Interviewer: What is the target?

Designer: It is an HPt domain-containing protein from Vibrio, or possibly one domain of that protein. The site is mostly helical, with a hydrophobic patch bordered by acidic side chains. The structures and all effects on binding are a prediction model's guesses, presumably reasonable but not measured.

Interviewer: The target's sequence is: MLDFNTIKAMVDNDEDVIMVLLATYLEDYGDCVDKITTLVESHDWHELFLFSHSLKGTLKIIGENSVTQRLENIEHAARQNQAPLNEDLEHAKSELAAIQSQIQHYLANENAYE

The starting design, a 67-residue minibinder, is: SSRKREEIKKLRRLLRRLERQIRRLQYMAEKVSDDDDDDAREFLINVIKKLIGRYEKAFEKFVELKQ

Predicted complex (target, then binder):
């Protein structure tokens, strides 16, 4: 889950910057659950590694530190040409969907989360 | 006019705020580590580009009103 207080502190409570950050995340990663699912189903471990690595790095920038641990496990398995643990996949997909919902709600409402 | 002066003052505040935030994000992008980071850096660059666009629009309006 995102901590909006951390994001606000990062940009000195500048709401315009927060809105641009979150909108850009959705542009780049709004389909991330579907993409991870497809890459796992196709056993495309190299692309799964690259995508998980990229998503982890971006989430760290916006202060996320829970699903990024699952993404690290996923990218490590993919780097070894191995399927990730099912527990890591299910947890990551659930958390990523929740993050997307948080962002969509925030962008729709400007007053979404404290 | 009073209305025009208020709009100029508002734009000046917006321009200063955007400049500060662009500099902050540029510094963050510069500090993103080499190993993990071309896409994370690119994410920040995309945000910076959008803020520069907002700055440019505000600056054009500011110059127009000052004329």
């Amino acid at each position: 889950m995102l901590d909006f207080n951390t994001i606000k502190a990062m940009v000195d409570n500048d709401e315009d910057v927060i809105m641009v950050l979150l909108a850009t995340y959705l542009e780049d990663y709004g389909d991330c659950v579907d993409k991870i699912t497809t890459l796992v189903e196709s056993h495309d471990w190299h692309e799964l590694f690259l995508f998980s690595h990229s998503l982890k790095g971006t989430l760290k920038i916006i202060g996320e530190n829970s699903v990024t641990q699952r993404l690290e496990n996923i990218e490590h398995a993919a780097r070894q040409n191995q399927a990730p643990l099912n527990e890591d996949l299910e947890h990551a997909k659930s958390e990523l969907a929740a993050i997307q919902s948080q962002i969509q709600h925030y962008l729709a409402n400007e007053n979404a989360y404290e | 006019s009073s209305r025009k002066r208020e709009e100029i003052k508002k734009l000046r505040r917006l321009l200063r705020r955007l400049e500060r935030q662009i500099r902050r994000l540029q510094y963050m992008a510069e500090k993103v580590s080499d190993d993990d980071d071309d896409d994370a850096r690119e994410f920040l660059i995309n945000v910076i580009k959008k803020l520069i666009g907002r700055y440019e629009k505000a600056f054009e309006k500011f110059v127009e009103l000052k004329q």

What happens with tyrosine in place of the binder's loop residue Asp37, which only grazes target His53?

Designer: Predicted binding is essentially unchanged, so Asp37 stays. The tyrosine rests against His53, but binder Phe43 loses contact with target Ile61, which may offset any benefit.

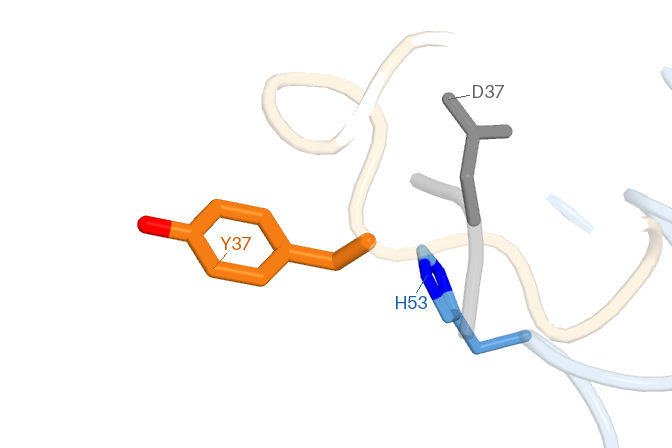
Tyrosine in place of Asp37 near target His53, with the old binder overlaid on the new pose, the old side chain gray, the new one orange and target residues blue. These views use one predicted model apiece and draw its polar contacts as dashes; the description keeps to bonds found in a majority of the models.

Interviewer: Arg54, in the binder's second helix, forms a salt bridge with target Asp16. What about valine there?

Designer: That design is predicted to bind more weakly and is dropped. Valine makes no lasting contact with the target. It is short and uncharged, so the lost charge pair is the likely cause.

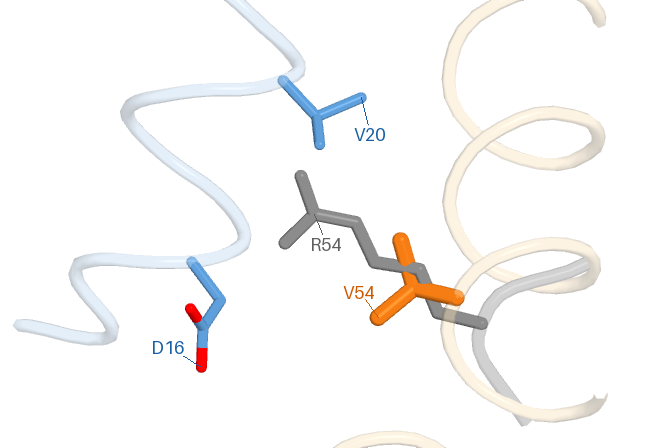
Valine in place of Arg54, with target Asp16 and Val20.

Interviewer: And isoleucine in place of Val32, a binder loop residue that brushes target Ile61?

Designer: It is predicted to be neutral, and Val32 remains. Isoleucine also just skims Ile61, so the extra carbon seems to find little to do.

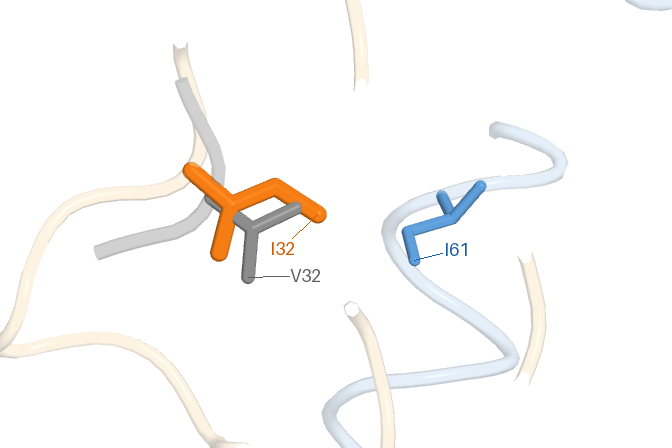
Isoleucine in place of Val32, near target Ile61.

Interviewer: Val47, in the binder's second helix, nestles against target Val20, Leu21 and Thr24. How does tyrosine fare in its place?

Designer: It brings a large predicted loss and is discarded. No reliable binding arrangement emerges. Probably a space that suits valine cannot hold a bulky ring.

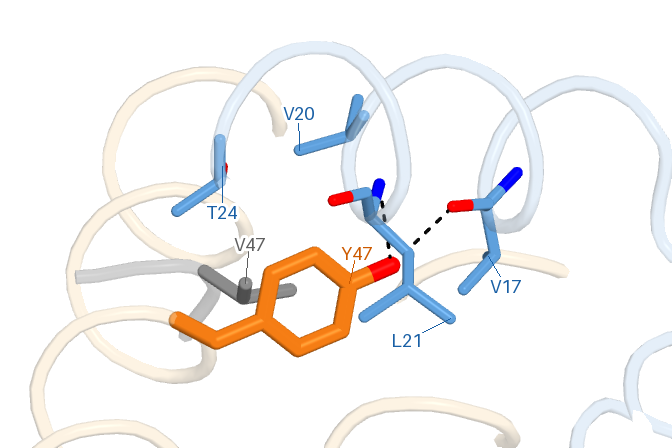
Tyrosine in place of Val47, with target Val17, Val20, Leu21 and Thr24.

Interviewer: Take tyrosine in place of Arg17, leucine in place of Gln21 and isoleucine in place of Leu51. What do the originals touch, and what follows?

Designer: In the binder's first helix, Arg17 forms salt bridges with target Asp14 and Asp16, while Gln21 hydrogen-bonds to the backbone of target Val11 and lies against Asp14 and Val17. Leu51, in the second helix, contacts target Val17 and Val20. The design is predicted to bind far worse and is dropped. The tyrosine hydrogen-bonds to Asp16, the leucine meets Asp16 and Val17, and the isoleucine keeps only Val20. Losing salt bridges and Gln21's backbone bond may hurt, but the blame cannot be divided.

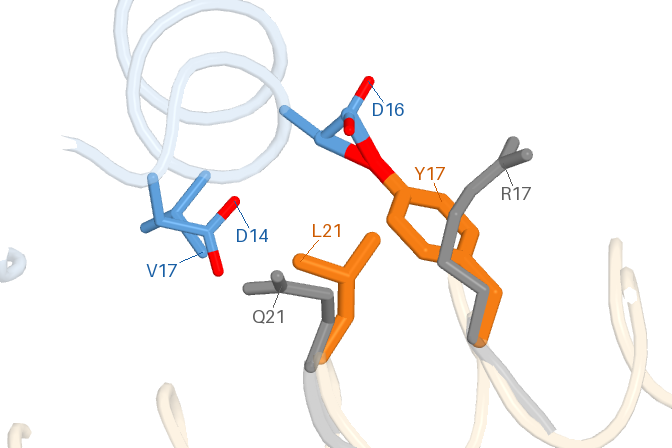
Leucine in place of Gln21 and tyrosine in place of Arg17, with target Asp14, Asp16 and Val17 and the old binder overlaid on the new pose.

Interviewer: What about isoleucine in place of both Arg17 and Arg24, with glutamate in place of Asp36?

Designer: Arg17 has those salt bridges. Arg24, also in the binder's first helix, hydrogen-bonds to the backbone of target Met10 and touches Val11, and Asp36 makes a backbone hydrogen bond with target His53. Predicted binding is greatly reduced, so none is kept. Ile17 has no stable partner, Ile24 retains only Val11, and Glu36 pairs with target Lys60. Several hydrogen bonds disappear, including binder Gln21's to Val11, which may outweigh the new contacts.

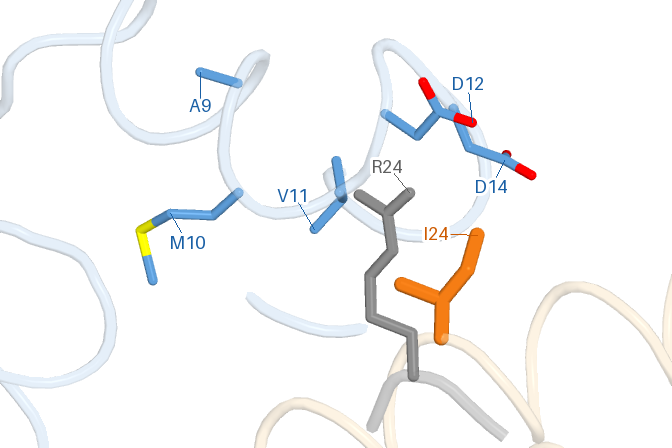
Isoleucine in place of Arg24, with target Ala9, Met10, Val11, Asp12 and Asp14.

Interviewer: Suppose the binder has lysine in place of Arg20, asparagine in place of Gln21 and tryptophan in place of Tyr55. Of the originals, only Gln21 consistently touches the target, at Val11, Asp14 and Val17.

Designer: This is predicted to bind more tightly and becomes the working design, carrying all three. Lys20 forms a salt bridge with target Asp12. Asn21 keeps the Val11 backbone bond, sits against Val11 and Val17, and adds a hydrogen bond to Asp14. Trp55 has no regular target contact. A better polar match to the target's acidic loop is plausible, though no single substitution can be credited.

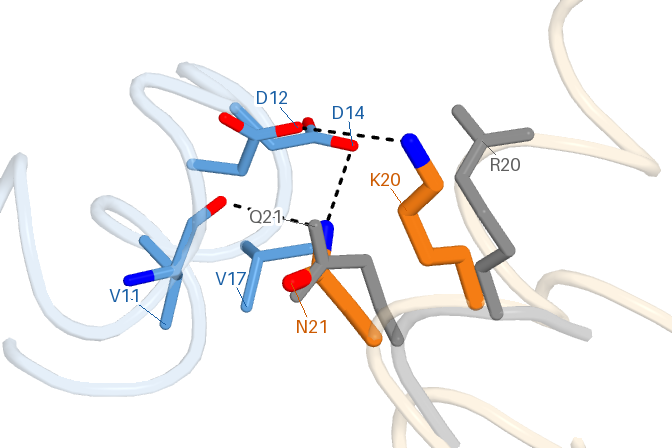
Asparagine in place of Gln21 and lysine in place of Arg20, with target Val11, Asp12, Asp14 and Val17.

Interviewer: Leu14, in the binder's first helix, hardly reaches target Asp16. What does arginine do there?

Designer: Predicted binding is improved, and Arg14 joins the working design. It forms a salt bridge with Asp16, where a long, positive side chain probably suits better than leucine. Other contacts shift too. Binder Arg17 loses its salt bridges, while Arg24 pairs with target Asp12, Leu18 meets target Asp16, and Asn46 meets target Thr24.

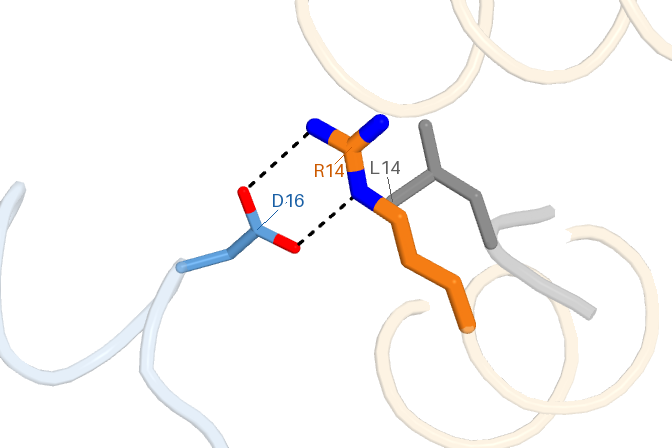
Arginine in place of Leu14, with target Asp16.

Interviewer: Now consider asparagine in place of Phe43, tyrosine in place of Leu51 and alanine in place of Arg54, all in the binder's second helix.

Designer: Phe43 lies among target Leu21, Thr24, Tyr25, Thr58, Ile61 and Ile62. Leu51 covers target Asp16, Val17 and Val20, and Arg54 pairs with Asp16 while touching Val20. The result is a large predicted loss, so the working design stands. The model cannot place this binder with confidence. Removing a hydrophobic anchor, enlarging a packed residue and deleting a salt bridge could each contribute.

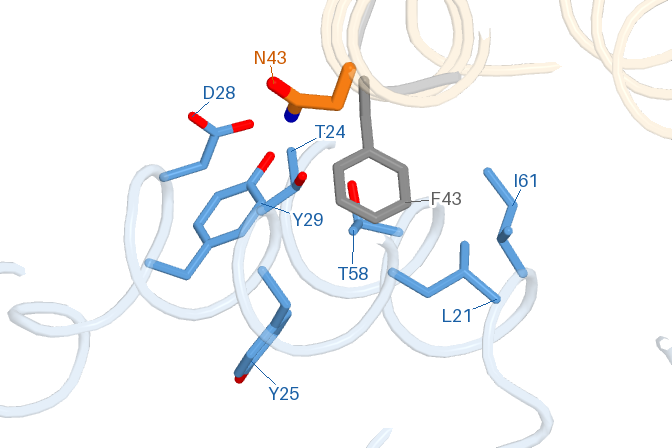
Asparagine in place of Phe43, overlaid on the earlier design's pose, with target Leu21, Thr24, Tyr25, Asp28, Tyr29, Thr58 and Ile61.

Interviewer: How about leucine in place of Asp36, valine in place of Ala40 and arginine in place of Phe43?

Designer: Asp36 has its backbone bond with target His53, Ala40 in the binder's second helix lightly touches target Gly57, Thr58 and Ile61, and Phe43 fills the hydrophobic patch. The combination is predicted to be strongly deleterious and is dropped. Its position on the target is uncertain. A charge in that largely nonpolar patch is a likely problem, although the other substitutions may matter.

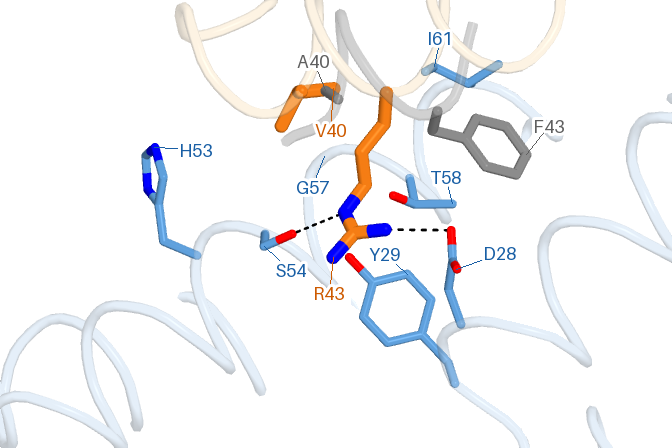
Arginine in place of Phe43 and valine in place of Ala40, with target Asp28, Tyr29, His53, Ser54, Gly57, Thr58 and Ile61.

Interviewer: And alanine in place of both Asp35 and Asn46, with arginine in place of Lys61? Among these binder residues, only Asn46 has a steady partner, target Thr24.

Designer: Binding is predicted to stay about the same, and none is adopted. Ala46 just brushes Thr24, while Ala35 and Arg61 make no lasting contact. Asn46's packing appears dispensable.

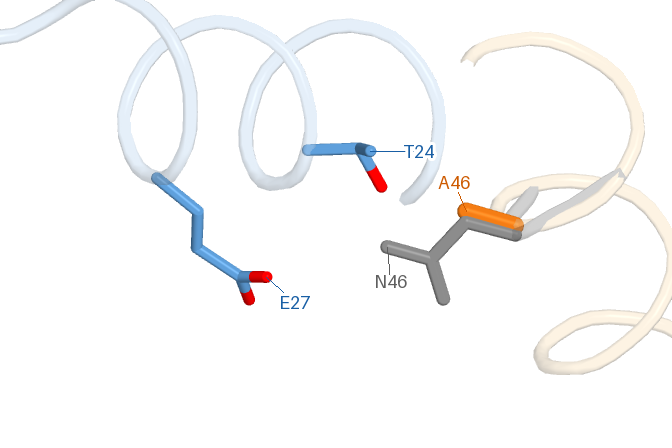
Alanine in place of Asn46, with target Thr24 and Glu27.

Interviewer: What of glutamine alone in place of the binder's Ala40, which skims target Gly57, Thr58 and Ile61?

Designer: There is no clear predicted gain or loss, so alanine stays. Glutamine settles against Gly57 and Ile61. There seems to be room for it, but little reward for the added contact.

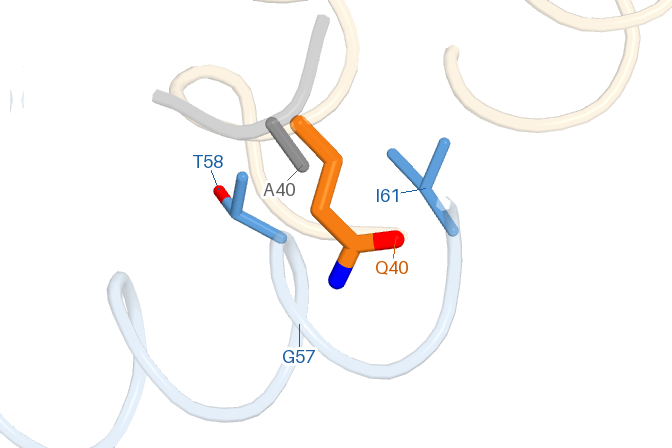
Glutamine in place of Ala40, with target Gly57, Thr58 and Ile61.

Interviewer: Say the binder takes histidine in place of Lys20, threonine in place of Asp36 and isoleucine in place of Phe43.

Designer: Lys20 by now only grazes target Asp12, Asp36 bonds with target His53, and Phe43 spans the hydrophobic patch. This design is predicted to bind much more weakly and is set aside. No dependable arrangement is found. Isoleucine is hydrophobic too, so the ring's size and shape may matter, but its effect is not isolated here.

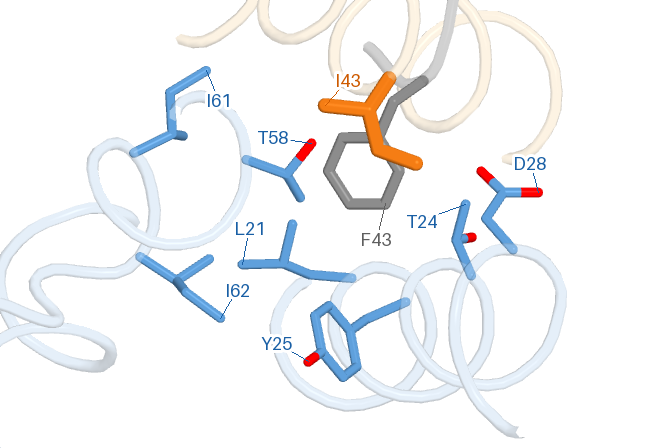
Isoleucine in place of Phe43, with target Leu21, Thr24, Tyr25, Asp28, Thr58, Ile61 and Ile62.

Interviewer: Lys50, in the binder's second helix, lies on target Val20, hydrogen-bonds to Thr24 and forms a salt bridge with Glu27. What happens with asparagine there?

Designer: Predicted binding is reduced, and lysine is retained. Asparagine keeps the Val20 contact but loses both polar interactions, presumably for want of reach and charge.

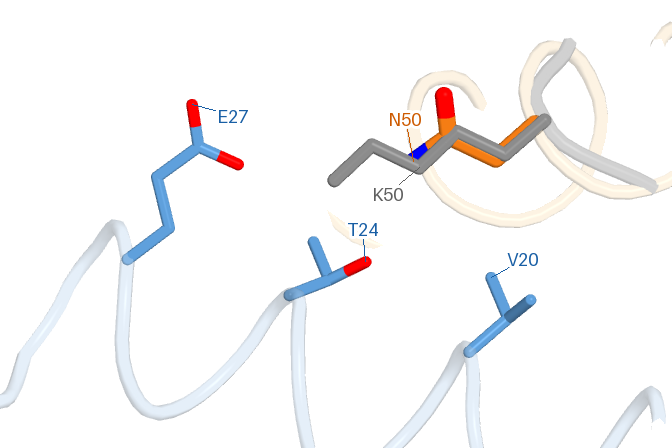
Asparagine in place of Lys50, with target Val20, Thr24 and Glu27.

Interviewer: What about alanine in place of Leu25, threonine in place of Asp36 and tyrosine in place of Arg54?

Designer: Leu25, in the binder's first helix, brushes target Val17. Asp36 bonds with target His53, and Arg54 pairs with target Asp16 and touches Val20. A large predicted loss follows, and the working design is unchanged. Ala25 loses touch, and Thr36 rests on His53 without the hydrogen bond. Tyr54 still contacts Asp16 and Val20 but cannot form the salt bridge. Together with the valine result, that suggests charge matters at binder position 54, though it may not explain the whole drop.

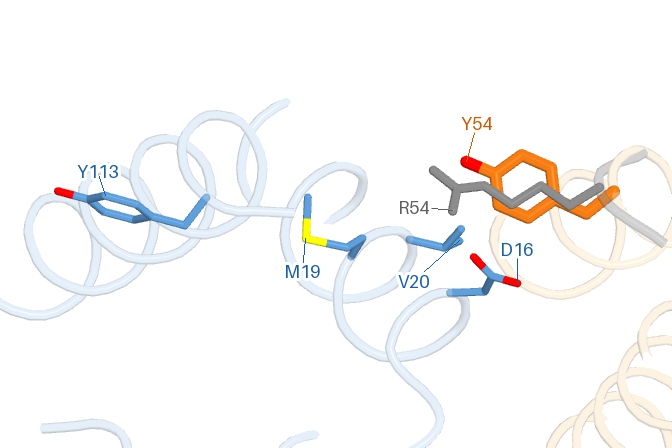
Tyrosine in place of Arg54, with target Asp16, Met19, Val20 and Tyr113.

Interviewer: And tyrosine in place of both Arg17 and Leu18, with phenylalanine in place of Ala40?

Designer: Binder Arg17 now only skims target Asp12 and Asp14, Leu18 lies against target Asp16, and Ala40 grazes target Gly57, Thr58 and Ile61. The design is predicted to bind far worse and is not kept. Tyr17 remains marginal, Tyr18 hydrogen-bonds to Asp16, and Phe40 covers target Ser54, Gly57, Thr58 and Ile61, with a backbone bond to Ser54. However, binder Asn21 loses its bond to target Val11, Asp39 its bond to Ser54, and Phe43 its contact with Ile61. The rings may collectively displace better interactions.

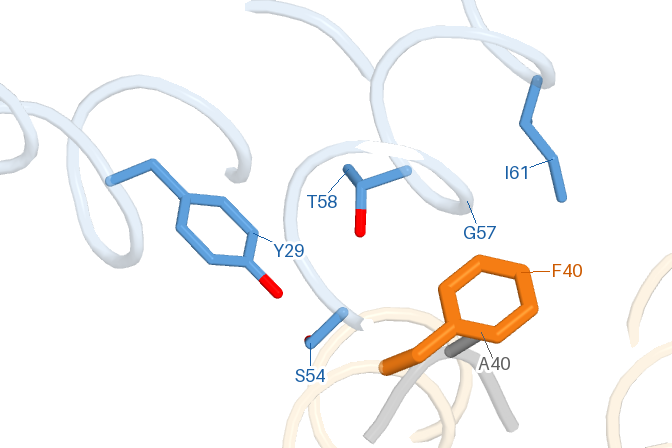
Phenylalanine in place of Ala40, with target Tyr29, Ser54, Gly57, Thr58 and Ile61.

Interviewer: Which design is best overall?

Designer: The one carrying Arg14, Lys20, Asn21 and Trp55. It is predicted to bind far better than the starting design, with a confidently modelled interface. Its sequence is: SSRKREEIKKLRRRLRRLEKNIRRLQYMAEKVSDDDDDDAREFLINVIKKLIGRWEKAFEKFVELKQ

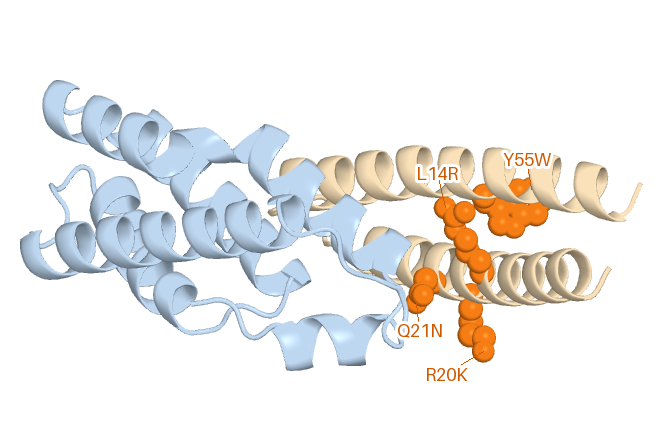
The whole final complex, with the target pale blue, the binder pale orange and side chains that differ from the start as orange spheres.

Interviewer: So what does this target want from a binder?

Designer: The predictions favor a hydrophobic core on the binder's second helix: the ring of Phe43, a compact Val47, and Leu44 and Leu51 alongside. Around it they favor long, positive side chains, with Arg14 and Arg54 reaching target Asp16, Lys50 reaching Glu27, and Arg24 reaching Asp12. They also favor preserving the hydrogen bonds from binder Asn21 to target Val11 and Asp14, from Asp36 to His53, and from Asp39 to Ser54, though those are never examined singly.

They argue against a bulky ring at binder position 47 and short, neutral residues at 50 or 54. Replacing Phe43 also looks risky, with the caveat that it only ever changes alongside other residues. Extra packing at binder positions 37 or 40 brings no predicted gain on its own.